Client: The site includes a tryptophan in a loop, near a helix bearing leucines. What protein is this?

Consultant: A TrmB family transcriptional regulator from the DPANN group, possibly just one domain.

Client: Here is the target sequence: MSLNPYERAILSVLLNSRRSLTTGEIAERSRISWNTAEKYLKYLMERGWVKRSQWGSRYYWKAIVKHRY

And the starting antibody Fv: VH: QVQLVQSGAEVKKPGASVKVSCKASGYTFTDYSMHWVRQAPGQGLEWMGTIHPLYDIINYAQKFQGRVSMTRDTSTSTVYMELSSLRYEDTAVYYCARQDEEDDDDDFKRKFLGLGYWGQGTLVTVSS VL: QSVLTQPASVSGSPGQSITISCTGTSSNIGADDYVSWYQQHPGKAPKLMIYEVSERASGVSSRFSGSKSGNTASLTISGLQAEDEADYYCFSKAYNNTNVFGGGTKLTVL

A model of the two together, with the target as the first chain:
Amino acid sequence: MSLNPYERAILSVLLNSRRSLTTGEIAERSRISWNTAEKYLKYLMERGWVKRSQWGSRYYWKAIVKHRY
Amino acid sequence: QVQLVQSGAEVKKPGASVKVSCKASGYTFTDYSMHWVRQAPGQGLEWMGTIHPLYDIINYAQKFQGRVSMTRDTSTSTVYMELSSLRYEDTAVYYCARQDEEDDDDDFKRKFLGLGYWGQGTLVTVSS
Amino acid sequence: QSVLTQPASVSGSPGQSITISCTGTSSNIGADDYVSWYQQHPGKAPKLMIYEVSERASGVSSRFSGSKSGNTASLTISGLQAEDEADYYCFSKAYNNTNVFGGGTKLTVL
């Protein structure tokens, strides 16, 4: 499993948060742009490593930590 | 029964490296992060870092950045902590501890239940 | 040195209540309810007592309780007993994926 530095930063933020985070919060905590965060969040979601939910006009993200069924 | 079994005590010279292992059993190894915590004689607990074995995502305490390496082997359910350029003040008991947690998909959150399971500790002595 | 400040020691007599404080900042204790407390007897690994500020770990006596106000978390032990004599540590998960233990508090039962 190969992760680039942006994906590692995003996952590290999400794995260490007890609440889901907006794209903006992830960008801020990962010290990357909003567009970069969105790009790699979508890429991680396609691979099944993060998921999102919508509350109001914003998407909230979390890492998938128990992905076995 | 969740169990964390660590490798045996080590004696090392200054400048050497030590690699401590922590073998997990009784649960799905990749579901939970593992922390490394040390305690020098007569001193408090010191957090060293965390590895999540599913993603191989690692966070080091800044104090140890550059000297510590955390790895895992999913085939043996084992995490490793390697500390290099050892100094006398690195003499300590080193613990692995599992981060307990639950997903709460109804709230789209995770509950962090603390460090509920600890290894027995590994004494590393740095002496000439 | 720890960013989470605990008193070095506290003492009490059997049957009394004591409180151990853990003071951080708005960036750690004040930012999140991820606060846990560990008891450690000499020569043993730490034992989880309280997680998420106030939740008792399985098998932990109701004599142990936790709370938080602002940037200070507190562990309260009521009905103090001899076996409560130990070191106690707070632990917080904070911003930037940082985790930290408090400096520890030695509880003596007189």
């Amino acid at each position: 499993m190969s992760l680039n530095p942006y994906e590692r930063a995003i996952l590290s933020v999400l794995l260490n948060s007890r609440r889901s985070l907006t794209t903006g919060e992830i960008a801020e905590r990962s010290r990357i742009s909003w567009n970069t965060a969105e790009k790699y969040l979508k890429y991680l979601m396609e691979r099944g490593w993060v998921k999102r939910s919508q509350w109001g006009s914003r998407y909230y993200w979390k890492a998938i930590v128990k992905h076995r069924y | 029964q969740v169990q964390l079994v660590q490798s045996g005590a080590e004696v090392k010279k200054p400048g050497a490296s030590v690699k401590v292992s922590c073998k997990a059993s009784g649960y799905t190894f990749t579901d939970y992060s593992m922390h490394w915590v040390r305690q020098a004689p007569g001193q408090g607990l010191e957090w060293m870092g965390t590895i999540h074995p599913l993603y191989d995502i690692i966070n080091y305490a800044q104090k140890f950045q550059g000297r510590v390496s955390m790895t895992r082997d999913t085939s043996t359910s084992t995490v490793y902590m390697e500390l290099s350029s050892l100094r006398y003040e690195d003499t300590a008991v080193y613990y692995c501890a599992r981060q307990d947690e639950e997903d709460d998909d109804d709230d789209f959150k995770r509950k962090f239940l603390g460090l509920g399971y600890w290894g027995q500790g590994t004494l590393v002595t740095v002496s000439s | 040195q720890s960013v989470l400040t605990q008193p070095a020691s506290v003492s009490g007599s059997p049957g009394q209540s004591i409180t151990i404080s853990c003071t951080g900042t708005s960036s750690n204790i004040g930012a999140d309810d991820y606060v846990s407390w560990y008891q450690q007897h000499p020569g043993k690994a730490p034992k989880l007592m309280i997680y998420e500020v106030s939740e008792r770990a399985s098998g932990v006596s109701s004599r142990f309780s936790g709370s938080k106000s602002g940037n200070t978390a507190s562990l309260t032990i009521s009905g103090l007993q001899a076996e409560d004599e130990a070191d106690y540590y707070c632990f917080s998960k904070a911003y930037n994926n940082t985790n930290v233990f408090g400096g520890g508090t030695k509880l003596t039962v007189l």

Consultant: All structures and binding effects here are computed, not measured. Numbering is sequential along each chain. HC and LC mark the antibody's heavy and light chains; unmarked residues are the target's. Each candidate is compared with the parent, the best design so far.

Client: What about histidine in place of HC Arg110 and proline in place of LC Asn99? The arginine hydrogen-bonds to the backbone of Leu14, Ser17 and Arg18; the asparagine has no steady contact.

Consultant: Predicted affinity is lower, and no reliable pose emerges. Histidine may lack arginine's reach, or proline may distort its loop.

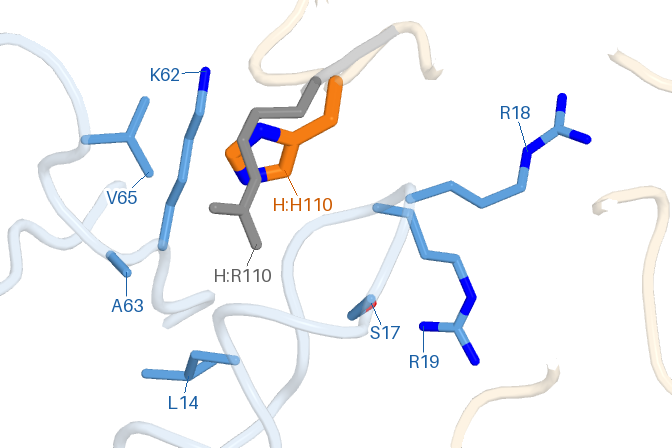
Histidine in place of HC Arg110 near Leu14, Ser17 and Arg18, with the old side chain gray, the new orange and target residues blue. Each close-up shows one of several predicted models, with close polar atoms joined by dashes; the description keeps to bonds found in a majority of the models.

Client: And leucine in place of HC Tyr55, with tyrosine in place of HC Glu101? HC Tyr55 lies against Met1, Leu11, Leu15, Trp49 and Ile64, hydrogen-bonding to the last two's backbone. The glutamate grazes Val65 and Lys66.

Consultant: A large predicted gain makes this the parent. The leucine meets Leu3 and Trp49, while HC Tyr101 finds no steady partner. These contacts don't explain the gain, and neither mutation can take the credit alone.

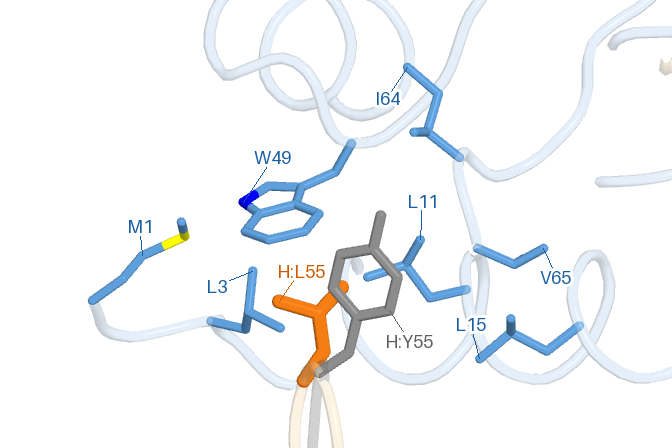
Leucine in place of HC Tyr55, with Leu3, Leu11 and Trp49.

Client: Serine in place of LC Ala31 and glutamate in place of LC Tyr95? Neither original touches the target consistently.

Consultant: The modelled interaction gets weaker. The replacements make no steady contact either, but LC Tyr34 loses its hydrogen bonds to the target backbone, so the effect may be indirect.

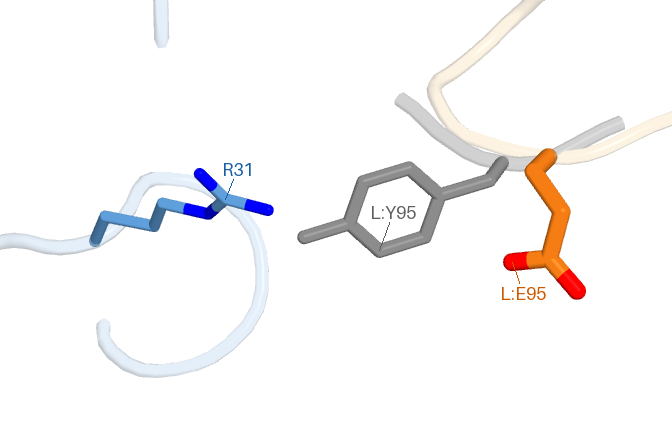
Glutamate in place of LC Tyr95, with Arg31.

Client: How about isoleucine in place of LC Tyr34, which rests on Arg18 and bonds to the backbone of Asn16 and Arg18?

Consultant: This is predicted to boost binding, and is kept. Isoleucine gives up the hydrogen bonds but stays against Arg18. A compact nonpolar group may fit that arginine's hydrocarbon stem better.

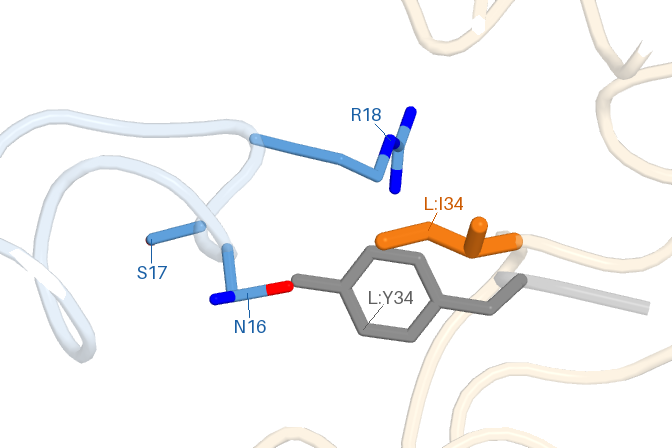
Isoleucine in place of LC Tyr34, beside Asn16 and Arg18.

Client: Phenylalanine in place of both HC His52 and LC Asn97? The histidine touches Leu15; the asparagine bonds to Ser12 and contacts Asn16.

Consultant: Predicted affinity is essentially unchanged, so the parent stays. HC Phe52 still meets Leu15, and LC Phe97 covers Ser12 and Val13. New packing may offset the lost hydrogen bond.

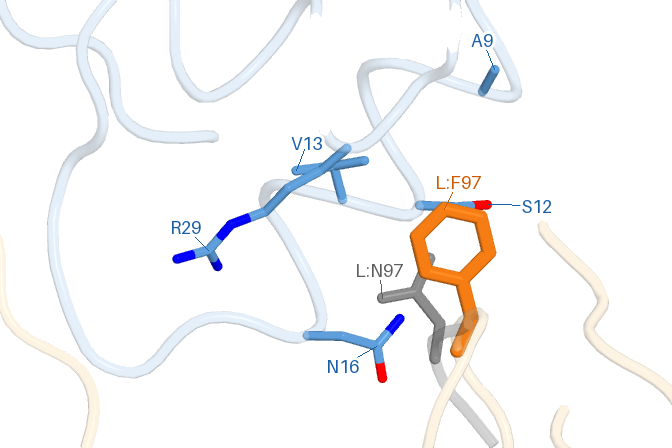
Phenylalanine in place of LC Asn97, near Ser12, Val13 and Asn16.

Client: Suppose phenylalanine in place of HC His52 comes with tyrosine in place of HC Leu55 and tryptophan in place of HC Phe112. The originals touch, respectively, Leu15; Leu3, Leu11 and Trp49; and Asn16 through Arg18.

Consultant: That is a better predicted binder, and all three carry forward. HC Phe52 reaches Leu15 and Asn16, HC Tyr55 regains its bonds to the Trp49 and Ile64 backbone, and HC Trp112 sits on Asn16 and Arg18. Together the rings probably cover the helix and neighbouring loops more fully.

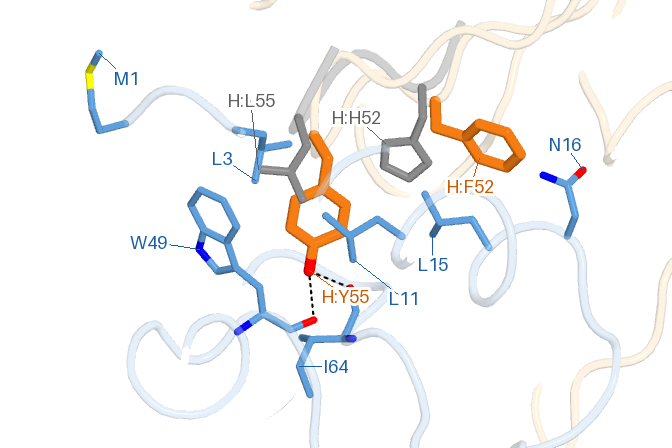
Tyrosine in place of HC Leu55 and phenylalanine in place of HC His52, with Leu15, Trp49 and Ile64.

Client: What of glutamate in place of HC Tyr55, asparagine in place of HC Arg110 and alanine in place of LC Glu52? The tyrosine holds the Trp49 patch, the arginine contacts Val65 and Arg18's backbone, and LC Glu52 forms a salt bridge with Arg18.

Consultant: The predicted loss is large, with no dependable pose. Putting charge on a greasy patch, shortening the arginine and removing the salt bridge could each contribute.

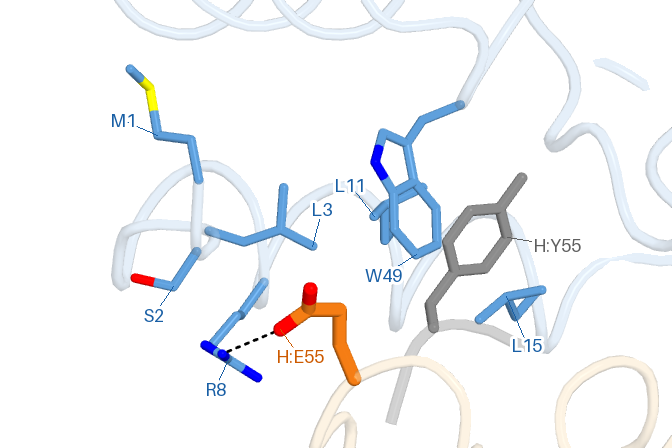
Glutamate in place of HC Tyr55, near Leu11, Leu15 and Trp49.

Client: Just valine in place of HC Phe52, which lies on Leu15 and Asn16?

Consultant: The modelled interaction gets much weaker. Valine retains only Leu15, probably because a short branched side chain cannot cover what a ring does.

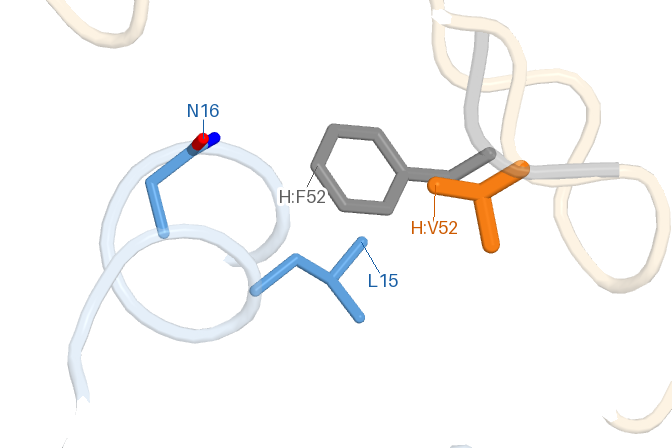
Valine in place of HC Phe52, beside Leu15 and Asn16.

Client: Serine in place of HC Asn59 and lysine in place of LC Tyr95? The asparagine hydrogen-bonds to Ser12 and Asn16, and the tyrosine now bonds to Arg31.

Consultant: Predicted affinity is far lower. Serine only brushes those helix residues, and lysine has no steady contact. The former seems too short, and the latter may be repelled by Arg31.

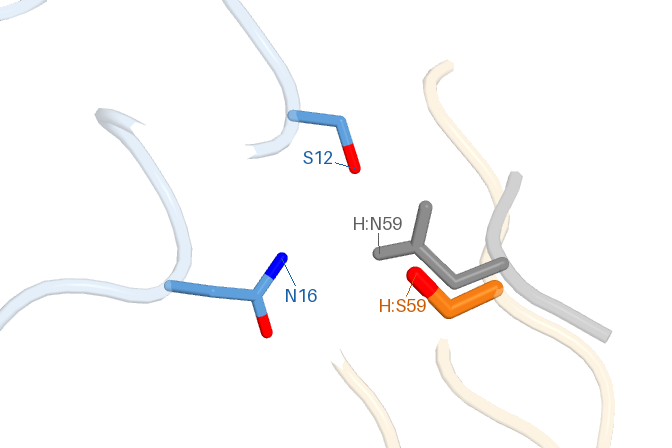
Serine in place of HC Asn59, with Ser12 and Asn16.

Client: Take isoleucine in place of HC Met34, phenylalanine in place of HC Tyr55 and tyrosine in place of LC Asn97. The methionine has no steady contact, the tyrosine bonds to the Trp49 and Ile64 backbone, and the asparagine touches Ser12 and Asn16.

Consultant: They are predicted to diminish binding sharply. HC Ile34 stays clear of the target, and LC Tyr97 meets Val13 and Asn16. HC Phe55 still packs but has no hydroxyl for those bonds, a possible cause among three mutations.

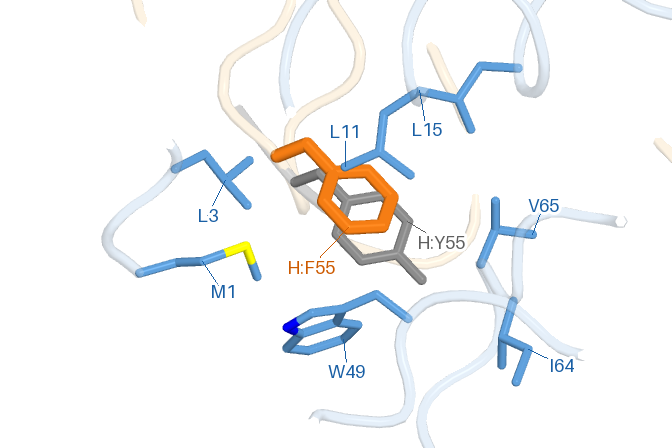
Phenylalanine in place of HC Tyr55, with Leu15, Trp49 and Ile64.

Client: Alanine in place of HC Lys109, which hardly reaches Arg18?

Consultant: The prediction is about level, and the parent stands. Alanine skims Arg18, Arg19 and Lys62, suggesting that the lysine side chain adds little.

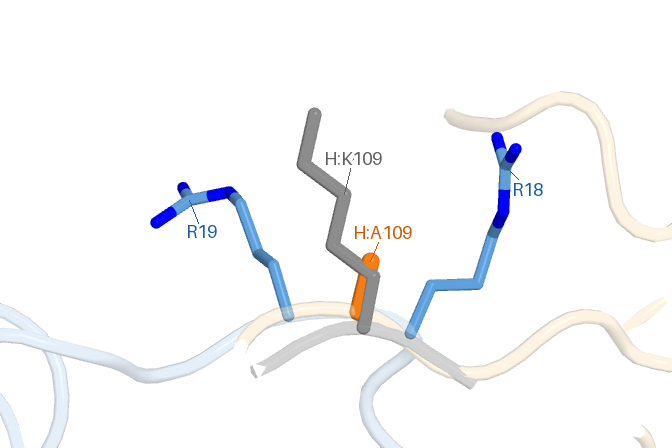
Alanine in place of HC Lys109, near Arg18 and Arg19.

Client: How about arginine in place of HC Leu54, phenylalanine in place of HC Tyr55 and tyrosine in place of LC Ile34? The originals contact, respectively, Val65 through His67, the Trp49 patch, and Arg18.

Consultant: It is a much poorer predicted binder. HC Arg54 bonds to Val65's backbone, but HC Phe55 lacks the hydroxyl's bonds and LC Tyr34 loses Arg18. Undoing the earlier isoleucine mutation probably contributes, as might positive charge beside Lys66.

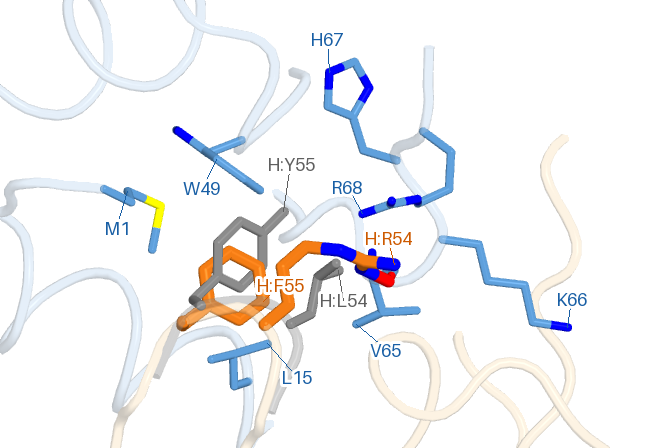
Phenylalanine in place of HC Tyr55 and arginine in place of HC Leu54, with Trp49, Val65 and Lys66.

Client: And tryptophan in place of HC Phe52, phenylalanine in place of HC Leu54 and tyrosine in place of HC Lys109? The originals touch Leu15 and Asn16; Val65 through His67; and, faintly, Arg18.

Consultant: The modelled interaction gets stronger, giving a new parent. HC Trp52 lies on Leu15, and HC Phe54 on Trp49 and His67. HC Tyr109 rests on Arg18 and Arg19, its backbone bonding to Lys62. Rings pair well with other rings and with arginines, which may explain the joint gain.

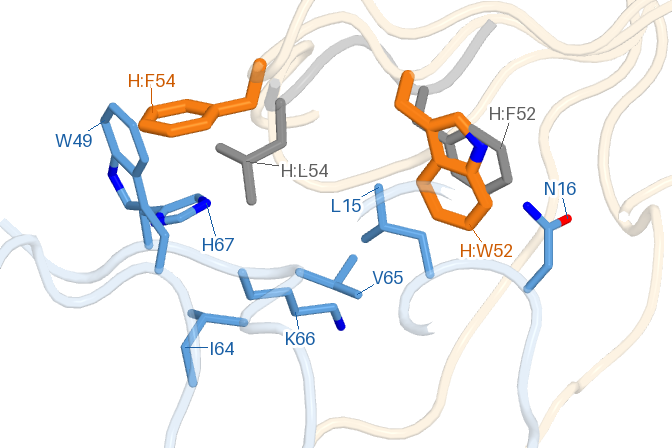
Phenylalanine in place of HC Leu54 and tryptophan in place of HC Phe52, with Leu15, Trp49 and His67.

Client: Threonine in place of HC Asp107, which forms a salt bridge with Lys51 and bonds to Ser20 through its backbone?

Consultant: Predicted binding holds about steady, so the aspartate stays. Threonine hydrogen-bonds to Lys62 instead, perhaps an even trade.

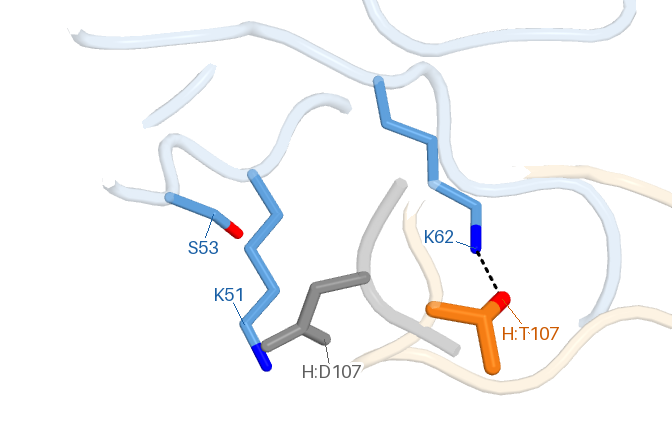
Threonine in place of HC Asp107, with Lys51 and Lys62.

Client: Tyrosine in place of HC Phe54, glutamine in place of HC Asp107 and valine in place of LC Asp33? The phenylalanine meets Trp49 and His67, HC Asp107 holds Lys51 and Ser20, and LC Asp33 grazes Arg18.

Consultant: The result is a predicted loss. The tyrosine adds Met1, but glutamine and valine find no steady partners, and HC Phe108 slips off Arg19 and Ser20. Removing two negative charges near a basic surface may hurt.

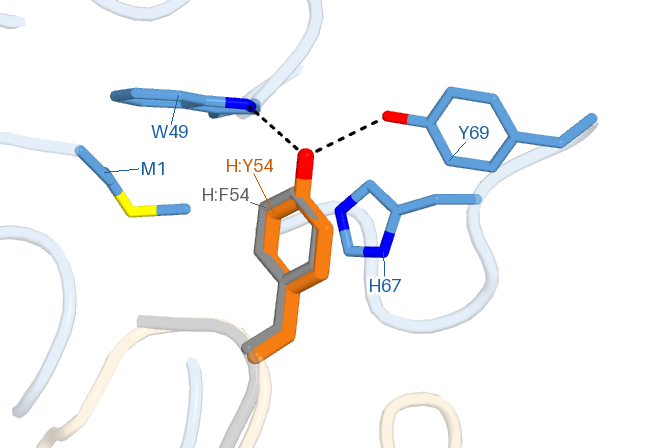
Tyrosine in place of HC Phe54, with Met1, Trp49 and His67.

Client: Methionine in place of HC Trp52 and arginine in place of HC Trp112? The former tryptophan touches Leu15; the latter spans Leu15 through Arg18.

Consultant: Predicted affinity drops steeply. Methionine keeps Leu15, while arginine only skims Leu15 and Asn16. Both rings are gone, and the added charge probably sits badly near Arg18.

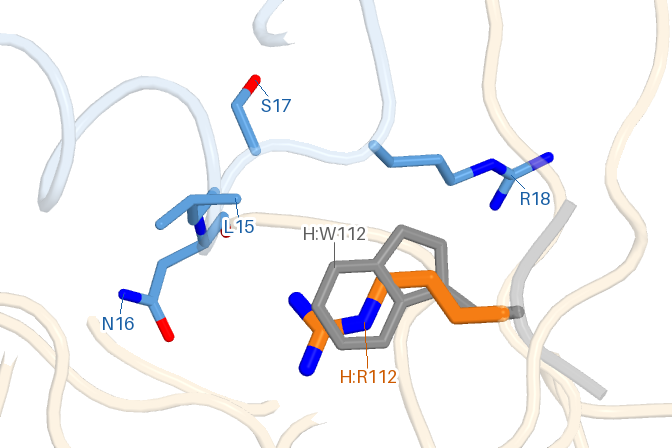
Arginine in place of HC Trp112, beside Leu15 through Arg18.

Client: And leucine alone in place of HC Trp52, against Leu15?

Consultant: That is predicted to diminish binding greatly. Leucine still touches Leu15, though HC Tyr101 loses its backbone bond to Lys66. As with valine, being nonpolar seems insufficient without a ring.

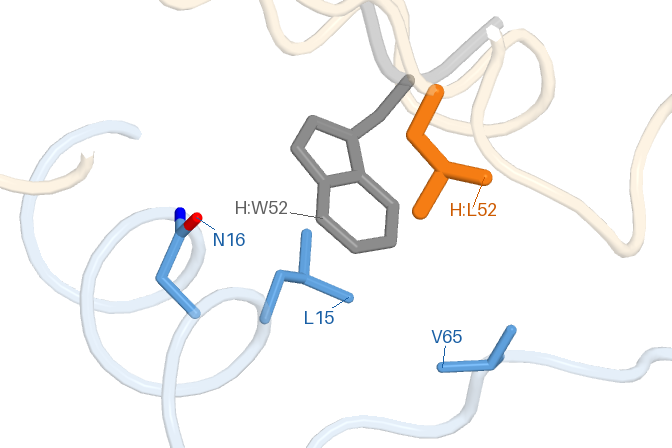
Leucine in place of HC Trp52, with Leu15, Asn16 and Val65.

Client: Which design comes out best overall?

Consultant: The one carrying HC Trp52, HC Phe54, HC Tyr101, HC Tyr109, HC Trp112 and LC Ile34, with HC Tyr55 restored. It is a far better predicted binder than the start, with a confidently modelled interface.

Its sequence is: VH: QVQLVQSGAEVKKPGASVKVSCKASGYTFTDYSMHWVRQAPGQGLEWMGTIWPFYDIINYAQKFQGRVSMTRDTSTSTVYMELSSLRYEDTAVYYCARQDYEDDDDDFYRKWLGLGYWGQGTLVTVSS VL: QSVLTQPASVSGSPGQSITISCTGTSSNIGADDIVSWYQQHPGKAPKLMIYEVSERASGVSSRFSGSKSGNTASLTISGLQAEDEADYYCFSKAYNNTNVFGGGTKLTVL

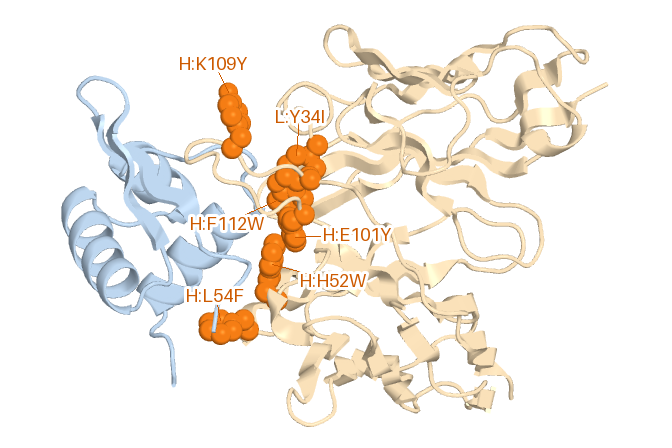
The whole final complex, with the target pale blue, the binder pale orange and side chains that differ from the start as orange spheres.

Client: So what does this target want?

Consultant: The predictions favor aromatic cover on its nonpolar surface: a ring at HC 52 over Leu15, most clearly, plus HC Phe54 and HC Tyr55 at Trp49. Leucine can serve at HC 55, but every candidate with phenylalanine or glutamate there fares poorly, always alongside other mutations.

Around Arg18, they favor LC Ile34, HC Tyr109 and HC Trp112, with LC Glu52 supplying the salt bridge and HC Arg110 bonding to the target backbone. HC Phe108 reaches Trp55 and Tyr60, and HC Asn59 bridges Ser12 and Asn16. HC 107 accepts aspartate or threonine.

They argue against valine or leucine at HC 52 and, less certainly, against shortening HC Asn59 or HC Arg110, or adding positive charge near the target's arginines and lysines.